User: The target is a bacterial flavodoxin-like domain-containing protein.

Target sequence: MDRKTFMISLCSAMALGCLRAQSAPSAPAKKALIVYFSWSGNTRGIAKKIKSITGADIAELELEKPYSRNYNTCLDEALSDQKKRARPKLKNSFENLGDYGSILLGYPNWWASIPMPIATFLESYDFKGKAIIPFCSHGGGRLGQSVSAIAKLCPGSPIKTPLSVHYSGGRSLAKDLDEWLTKNGLK

Starting minibinder sequence: MDFTEFAELVYEAAEEGSEEFEELVKEFKEEFQIDASDEELIKIFKKLAKTGTPEELLKELQRRFYAG

Predicted structure:
């Protein structure tokens, strides 16, 4: 049934020599890790729901210097960080990322893209070969340019189907997450 | 082109009365996947180009698209 394709054999067999339908689960799938940044709590709520569905490990990115709790001040700080390409320092240290084959990456849509704490995380570790699976909380801007920003920061990582969630997702959240996680092979 | 750069480009087109203004609004909406009608966005850009500043436009757009 499932068969391995050996590279050595295929080097000499050309053309249509790879006719065998060889689809097997590779080595046991590594775990998924939920990593998210949240300011107002919308992304945190979504992330916790994903954990309850999948059992994945979960971590909230925590800044050494938090953004202001005043909305207008936070807006200004976020834009300034984006314009300066700032990398705000995180309290977090992720020592075991090698255990994870998939990163469920959660963030609010800030100024049509990722918040800079997400950029700090993506630059701080090697994600080559790990799938990145974005989920984004928004009020009407959906994903913006966030997926392309992630792709630029993780050039060796497959970026799987992202999810945009209006605020914290309301009554349809569980259904939307179930469909999205199934599509991405996480349930 | 990033969000603030593109938004300012569209604002300038509205301010100048450019023939390309409405097409730029459509391109902006598509690029940033904005959940609004073309007509709603055109109205926002035209109003703020007459009575406001680029900074006021950026804040209005950000408010509508929620930064969380």
């Amino acid at each position: 049934m499932d068969r391995k394709t050996f590279m050595i054999s295929l080097c000499s067999a050309m053309a249509l020599g790879c006719l065998r339908a060889q689809s097997a689960p590779s080595a046991p799938a590594k775990k998924a890790l939920i990593v998210y940044f949240s300011w107002s709590g919308n992304t945190r709520g979504i992330a916790k729901k994903i954990k309850s569905i999948t059992g994945a490990d979960i971590a909230e990115l925590e800044l050494e210097k938090p953004y202001s709790r005043n909305y207008n001040t936070c807006l200004d700080e976020a834009l300034s960080d984006q314009k300066k390409r700032a990398r705000p320092k995180l309290k977090n240290s992720f020592e075991n990322l090698g255990d994870y084959g998939s990163i469920l990456l959660g963030y609010p849509n800030w100024w049509a893209s990722i918040p800079m704490p997400i950029a700090t995380f993506l630059e701080s570790y090697d994600f080559k070969g790990k799938a990145i699976i974005p989920f984004c909380s928004h009020g009407g801007g959906r994903l913006g340019q966030s997926v392309s920003a992630i792709a630029k920061l993780c050039p060796g990582s497959p970026i799987k189907t992202p999810l945009s969630v209006h605020y914290s997702g309301g009554r349809s959240l569980a259904k939307d997450l179930d469909e999205w996680l199934t599509k991405n092979g996480l349930k | 082109m990033d969000f603030t750069e593109f938004a300012e480009l569209v604002y300038e087109a509205a301010e100048e009365g450019s023939e390309e203004f409405e097409e730029l609004v459509k391109e902006f909406k598509e690029e940033f996947q904005i959940d609004a009608s073309d007509e709603e966005l055109i109205k926002i850009f035209k109003k703020l180009a007459k009575t406001g500043t680029p900074e006021e436009l950026l804040k209005e757009l950000q408010r509508r698209f929620y930064a969380g």

The structures and binding effects discussed here are plausible, but they are computed rather than measured.

Rate Q33→E/A67→D/G68→L in the binder: helps, hurts, or neutral?

Reply: It is predicted to help greatly. At the binder's tail, A67 and G68 only graze the target. D67 now hydrogen-bonds to target S40, N42 and S137, while L68 nestles against W39, Y71, C74, L75 and W110. Loop residue 33 lies against target R142 as before. Matching an acid to polar groups and a leucine to a hydrophobic patch probably explains the gain, though the credit cannot be divided here. This variant becomes the parent sequence.

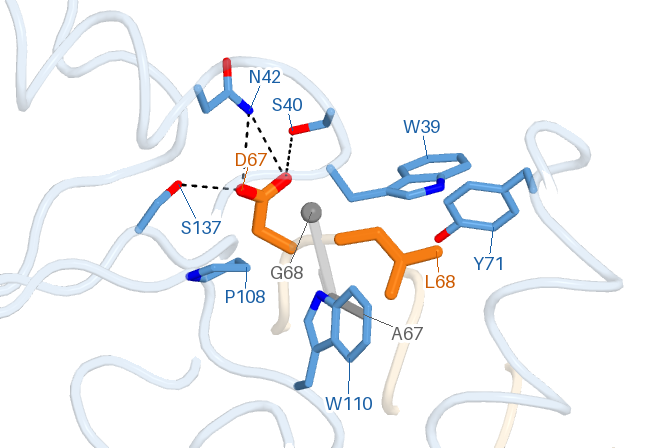
A67→D and G68→L near target S40, N42, W110 and S137, with old side chains gray, new ones orange and target residues blue. The close-ups each come from a single predicted structure, whose polar contacts are dashed; some don't hold up in repeat predictions, and the text doesn't count them.

User: Were the binder to carry Y66→W, how would it fare relative to the parent sequence?

Reply: Likely far worse. Y66, in the tail loop, rests against target N109, A112 and G141, whereas tryptophan yields no reliable binding arrangement. Its larger ring system may not fit so close to the target's backbone. Y66 stays.

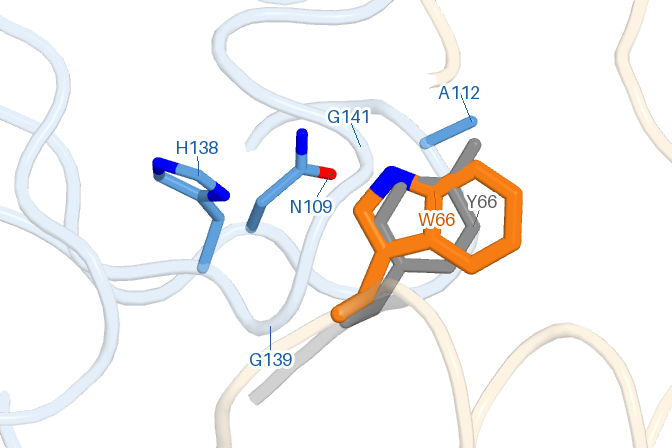
Y66→W, overlaid on the parent's pose, beside target N109, A112 and G141.

User: Does E33→L/D35→N/Q62→M help or hurt?

Reply: It is predicted to hurt badly, and the complex cannot be placed with confidence. In the parent, loop residues E33 and D35 meet target R142, D35 through a salt bridge. Q62, in helix 4, touches target L75 and hydrogen-bonds to the backbone of W111. The replacements remove negative charge near the arginine and the amide at 62, and either loss could matter. None is kept.

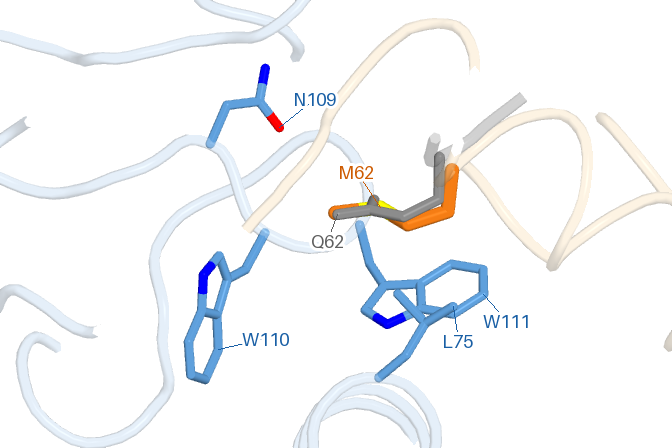
Q62→M beside target L75, N109, W110 and W111.

User: Rank L68→M against the parent sequence: which binds more strongly?

Reply: Neither; they look equivalent in the predictions. Methionine reaches the same target residues as leucine, W39, Y71, C74, L75 and W110, and keeps the backbone hydrogen bonds to S40 and W110. Binder R63 also picks up contact with target L75. The patch seems to accept either flexible hydrophobic side chain, and the parent retains L68.

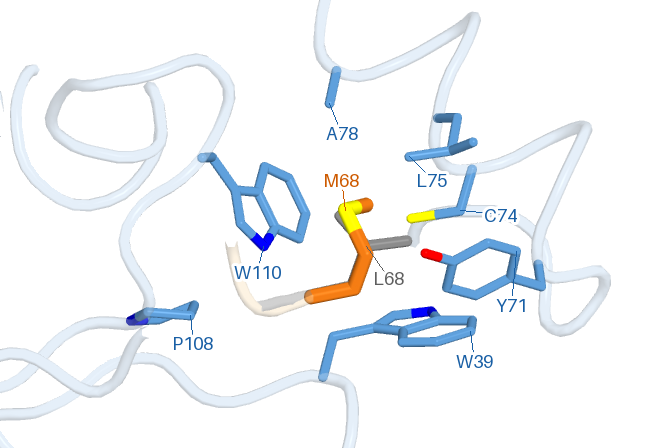
L68→M among target W39, Y71, C74, L75 and W110.

User: Does F3→L/E55→R/Q62→D represent an improvement in binding?

Reply: No, a large predicted regression, with no dependable pose. The parent's F3, in helix 1, lies against target W111 and A112, and leucine offers less surface. In helix 4, arginine would relieve a like-charge pairing of E55 with target D76, but aspartate at 62 puts a shorter, charged group beside hydrophobic L75 and W111. The individual effects are unresolved, and the parent stands.

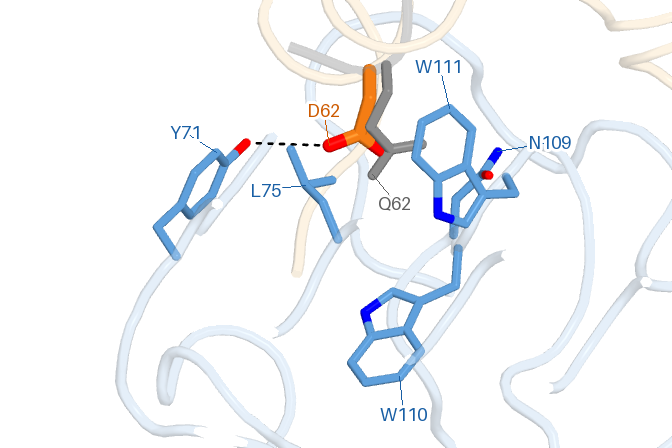
Q62→D near target L75, W110 and W111.

User: Would E55→F/R64→N/F65→N likely compromise the binder's hold?

Reply: Yes, probably severely, and no convincing complex emerges. All are in helix 4. E55 sits near target D76 and R64 only brushes G139 and Y167, but F65 forms backbone hydrogen bonds with the target's G139–G141 loop and leans on G140. Losing that ring is a reasonable suspect, although this variant cannot single it out. The replacements are dropped.

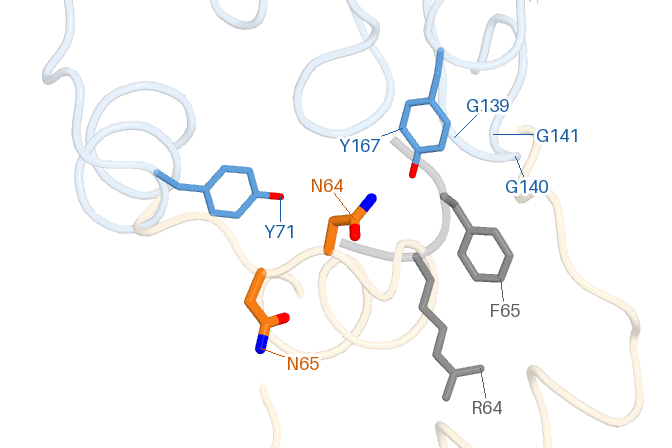
R64→N and F65→N, overlaid on the parent's pose, near target G139, G140, G141 and Y167.

User: Rate F65→W: helps, hurts, or neutral?

Reply: It is predicted to hurt. W65 preserves both the backbone hydrogen bonds to the target's glycine loop and the contact with G140, so the contacts do not explain the decline. The parent keeps F65.

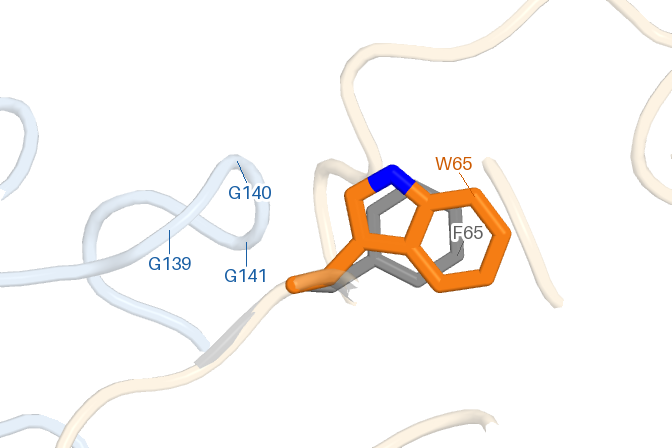
F65→W alongside target G139, G140 and G141.

User: With E33→Y, how would the binder fare against the target?

Reply: Likely worse than the parent sequence. Tyrosine maintains this loop position's contact with target R142 and extends to G144, yet the added contact does not pay. Glutamate's negative charge may suit the neighboring arginine better than a neutral ring does. E33 remains.

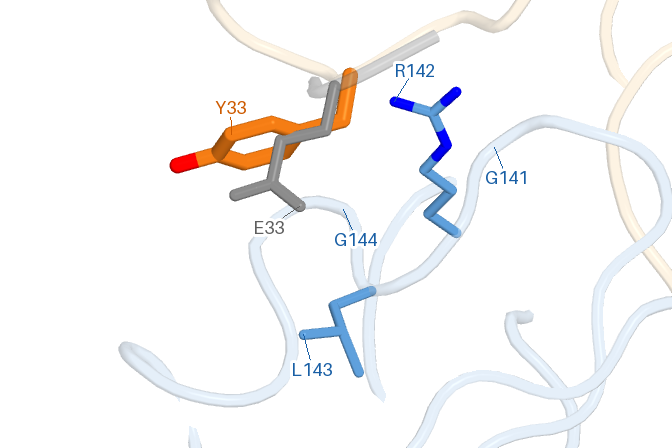
E33→Y near target R142 and G144.

User: Does L68→N help or hurt?

Reply: It hurts greatly in the prediction, leaving no trustworthy pose. Leucine occupies the patch around target W39, C74, L75 and W110, where asparagine would bury a polar amide. Since methionine is tolerated, hydrophobic character appears to be what this position needs. Leucine is retained.

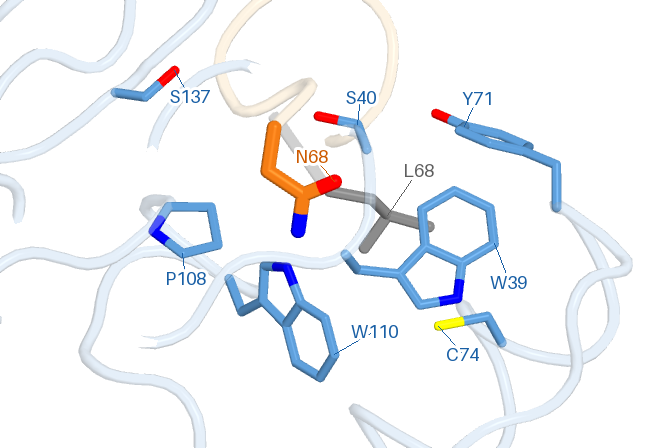
L68→N, overlaid on the parent's pose, among target W39, Y71, C74 and W110.

User: Rank F65→Y against the parent sequence: which binds more strongly?

Reply: The variant appears much stronger in the predictions. Y65 makes the same backbone hydrogen bonds to target G139–G141 and the same contact with G140. Elsewhere, binder K59 gains contact with target L75, while L68 loses contact with W39 and its backbone bonds to S40 and W110. These shifts do not readily account for the gain, and no target partner is evident for the new hydroxyl. Y65 joins the parent sequence.

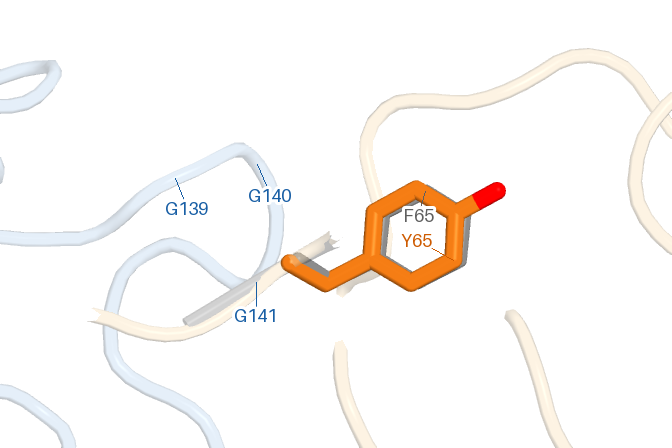
F65→Y alongside target G139, G140 and G141.

User: Does T4→I represent an improvement in binding?

Reply: Yes, a large predicted improvement. In this parent, T4 in helix 1 touches and hydrogen-bonds to target K83. Isoleucine gives up that bond but lies against Q82, K83 and W111. Salt bridges also appear, from binder D2 to target R85 and from binder E8 and E55 to K83, while the Y65–G140 and L68–Y71 binder–target packing lapses. The larger hydrophobic side chain may seat the helix better and leave the lysine free to pair with acids. I4 is carried forward.

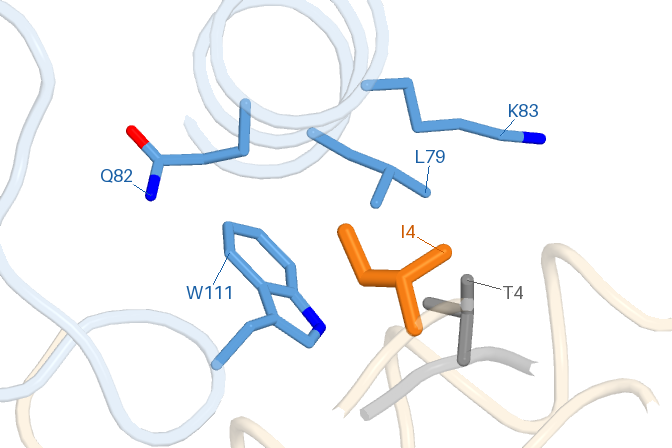
T4→I near target L79, Q82, K83 and W111.

User: Would F3→L/Y65→F/L68→E likely compromise the hold on the target?

Reply: Yes, a large loss is expected. L3 still touches target W111 and A112, but F65 lacks the backbone bond to G139. E68 leaves leucine's hydrophobic patch and hydrogen-bonds to target S38, S40, N42 and T43 instead. The binder's D2 and E8 salt bridges also disappear. The new polar bonds apparently fail to compensate, though the variant also reverses the favorable F65→Y, so E68 cannot take all the blame. The parent is unchanged.

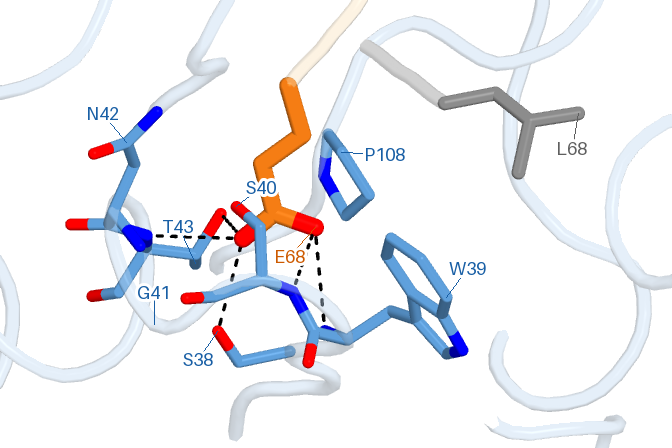
L68→E near target S38, S40, N42 and T43, with the parent binder overlaid on the new pose.

User: Rate E5→Q/R63→Y/D67→P: helps, hurts, or neutral?

Reply: It is predicted to hurt greatly. E5 in helix 1 only skims target R85, and R63 in helix 4 lies against Y71 and L75; neither replacement holds a steady contact. P67 touches target G139 and Y167 but loses aspartate's hydrogen bonds to S40, N42 and S137, and the pose shifts. Proline has neither a carboxylate nor a backbone NH, which makes it a plausible contributor. Nothing is adopted.

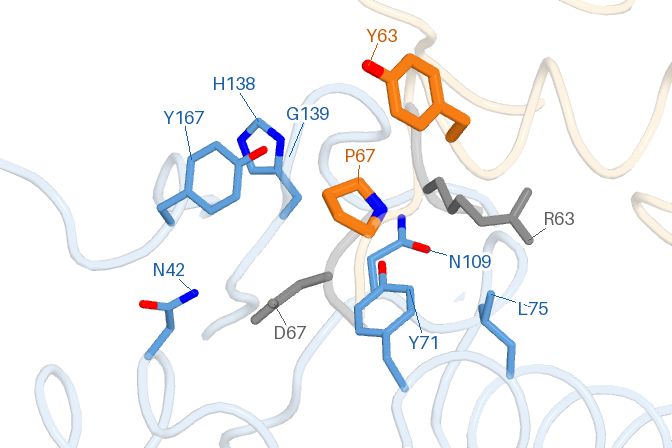
R63→Y and D67→P near target N42, Y71, L75, G139 and Y167.

User: Were the binder to carry F32→S/Y66→Q/D67→R, how would it compare with the parent sequence?

Reply: Likely far worse. F32 in helix 2 rests on target A112 and Q145, whereas serine finds no lasting partner. Q66 merely grazes the surface that tyrosine covers. R67 makes a backbone bond to target G139 in place of aspartate's polar network. Removing the aromatic rings and reversing the charge could each contribute, and the parent is kept.

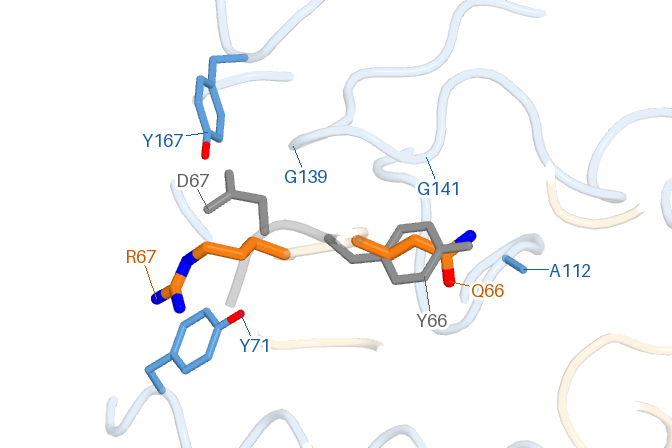
Y66→Q and D67→R near target A112, G139, G141 and Y167, with the parent binder overlaid on the new pose.

User: Does F32→D/L58→K/L68→F help or hurt?

Reply: It is predicted to hurt severely, with no credible placement on the target. Charges replace F32, which meets target A112 and Q145, and L58 in helix 4, which meets L79 and W111. Burying those charges is probably costly. Phenylalanine might also crowd the patch around L68, but its own effect is unknown. The parent stands.

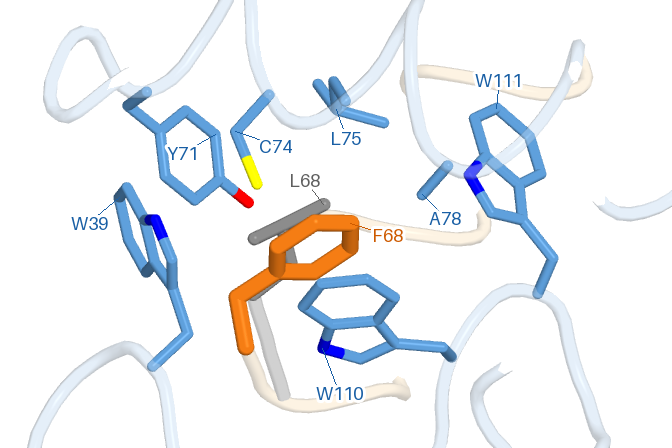
L68→F among target W39, C74, L75, W110 and W111.

User: Rank D67→A against the parent sequence: which binds more strongly?

Reply: The parent is predicted to bind more strongly. Alanine touches only target Y167, giving up the hydrogen bonds to S40, N42 and S137 and the backbone bonds to N109 and W110. Binder D35 also loses its salt bridge with target R142. This lone replacement supports the inference that aspartate anchors the tail in a polar pocket, consistent with the proline and arginine variants. D67 stays.

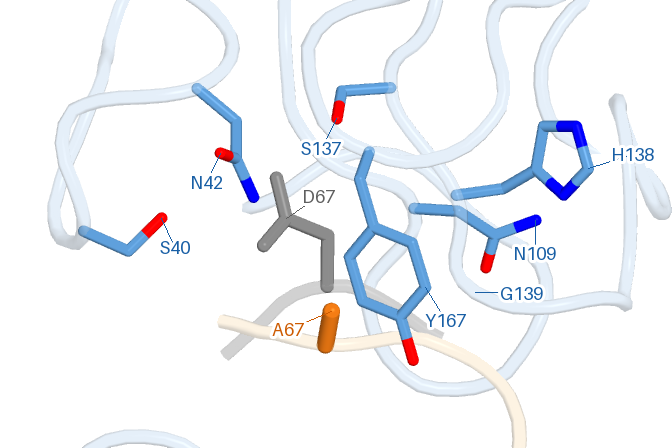
D67→A near target S40, N42, S137 and Y167.

User: Which design is best overall?

Reply: The one carrying T4→I/Q33→E/F65→Y/A67→D/G68→L, which is predicted to bind far better than the starting design, with a confidently modelled interface.

Its sequence: MDFIEFAELVYEAAEEGSEEFEELVKEFKEEFEIDASDEELIKIFKKLAKTGTPEELLKELQRRYYDL

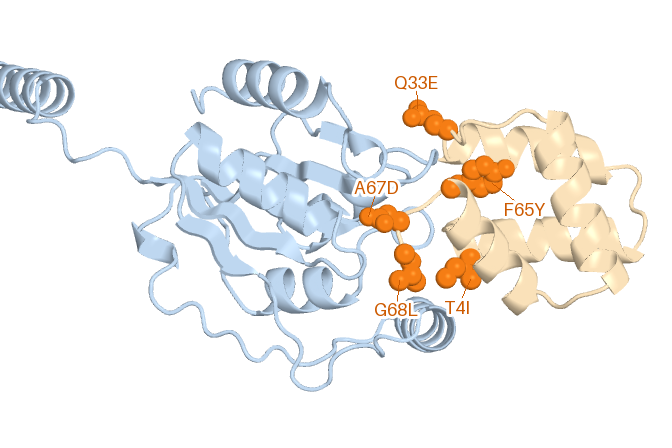
The whole final complex, with the target pale blue, the binder pale orange and side chains that differ from the start as orange spheres.

User: What does this target want from a binder?

Reply: The predictions favor a tail with aspartate at 67, for the target's S40, N42 and S137, followed by leucine or methionine at 68, for the hydrophobic patch around W39, C74, L75 and W110. They prefer tyrosine at both 65 and 66, beside the target's glycine loop, and isoleucine over threonine at 4, against K83 and W111.

Binder F3, F32, L58 and Q62 complete the modelled contact around target W111 and A112, while acids at 2, 8, 35 and 55 pair with target R85, K83 and R142. Support for these side chains is less direct, coming from contacts or combined replacements.

The predictions disfavor tryptophan at 65 or 66, tyrosine in place of glutamate at 33, polar side chains at 68, and removing the carboxylate at 67.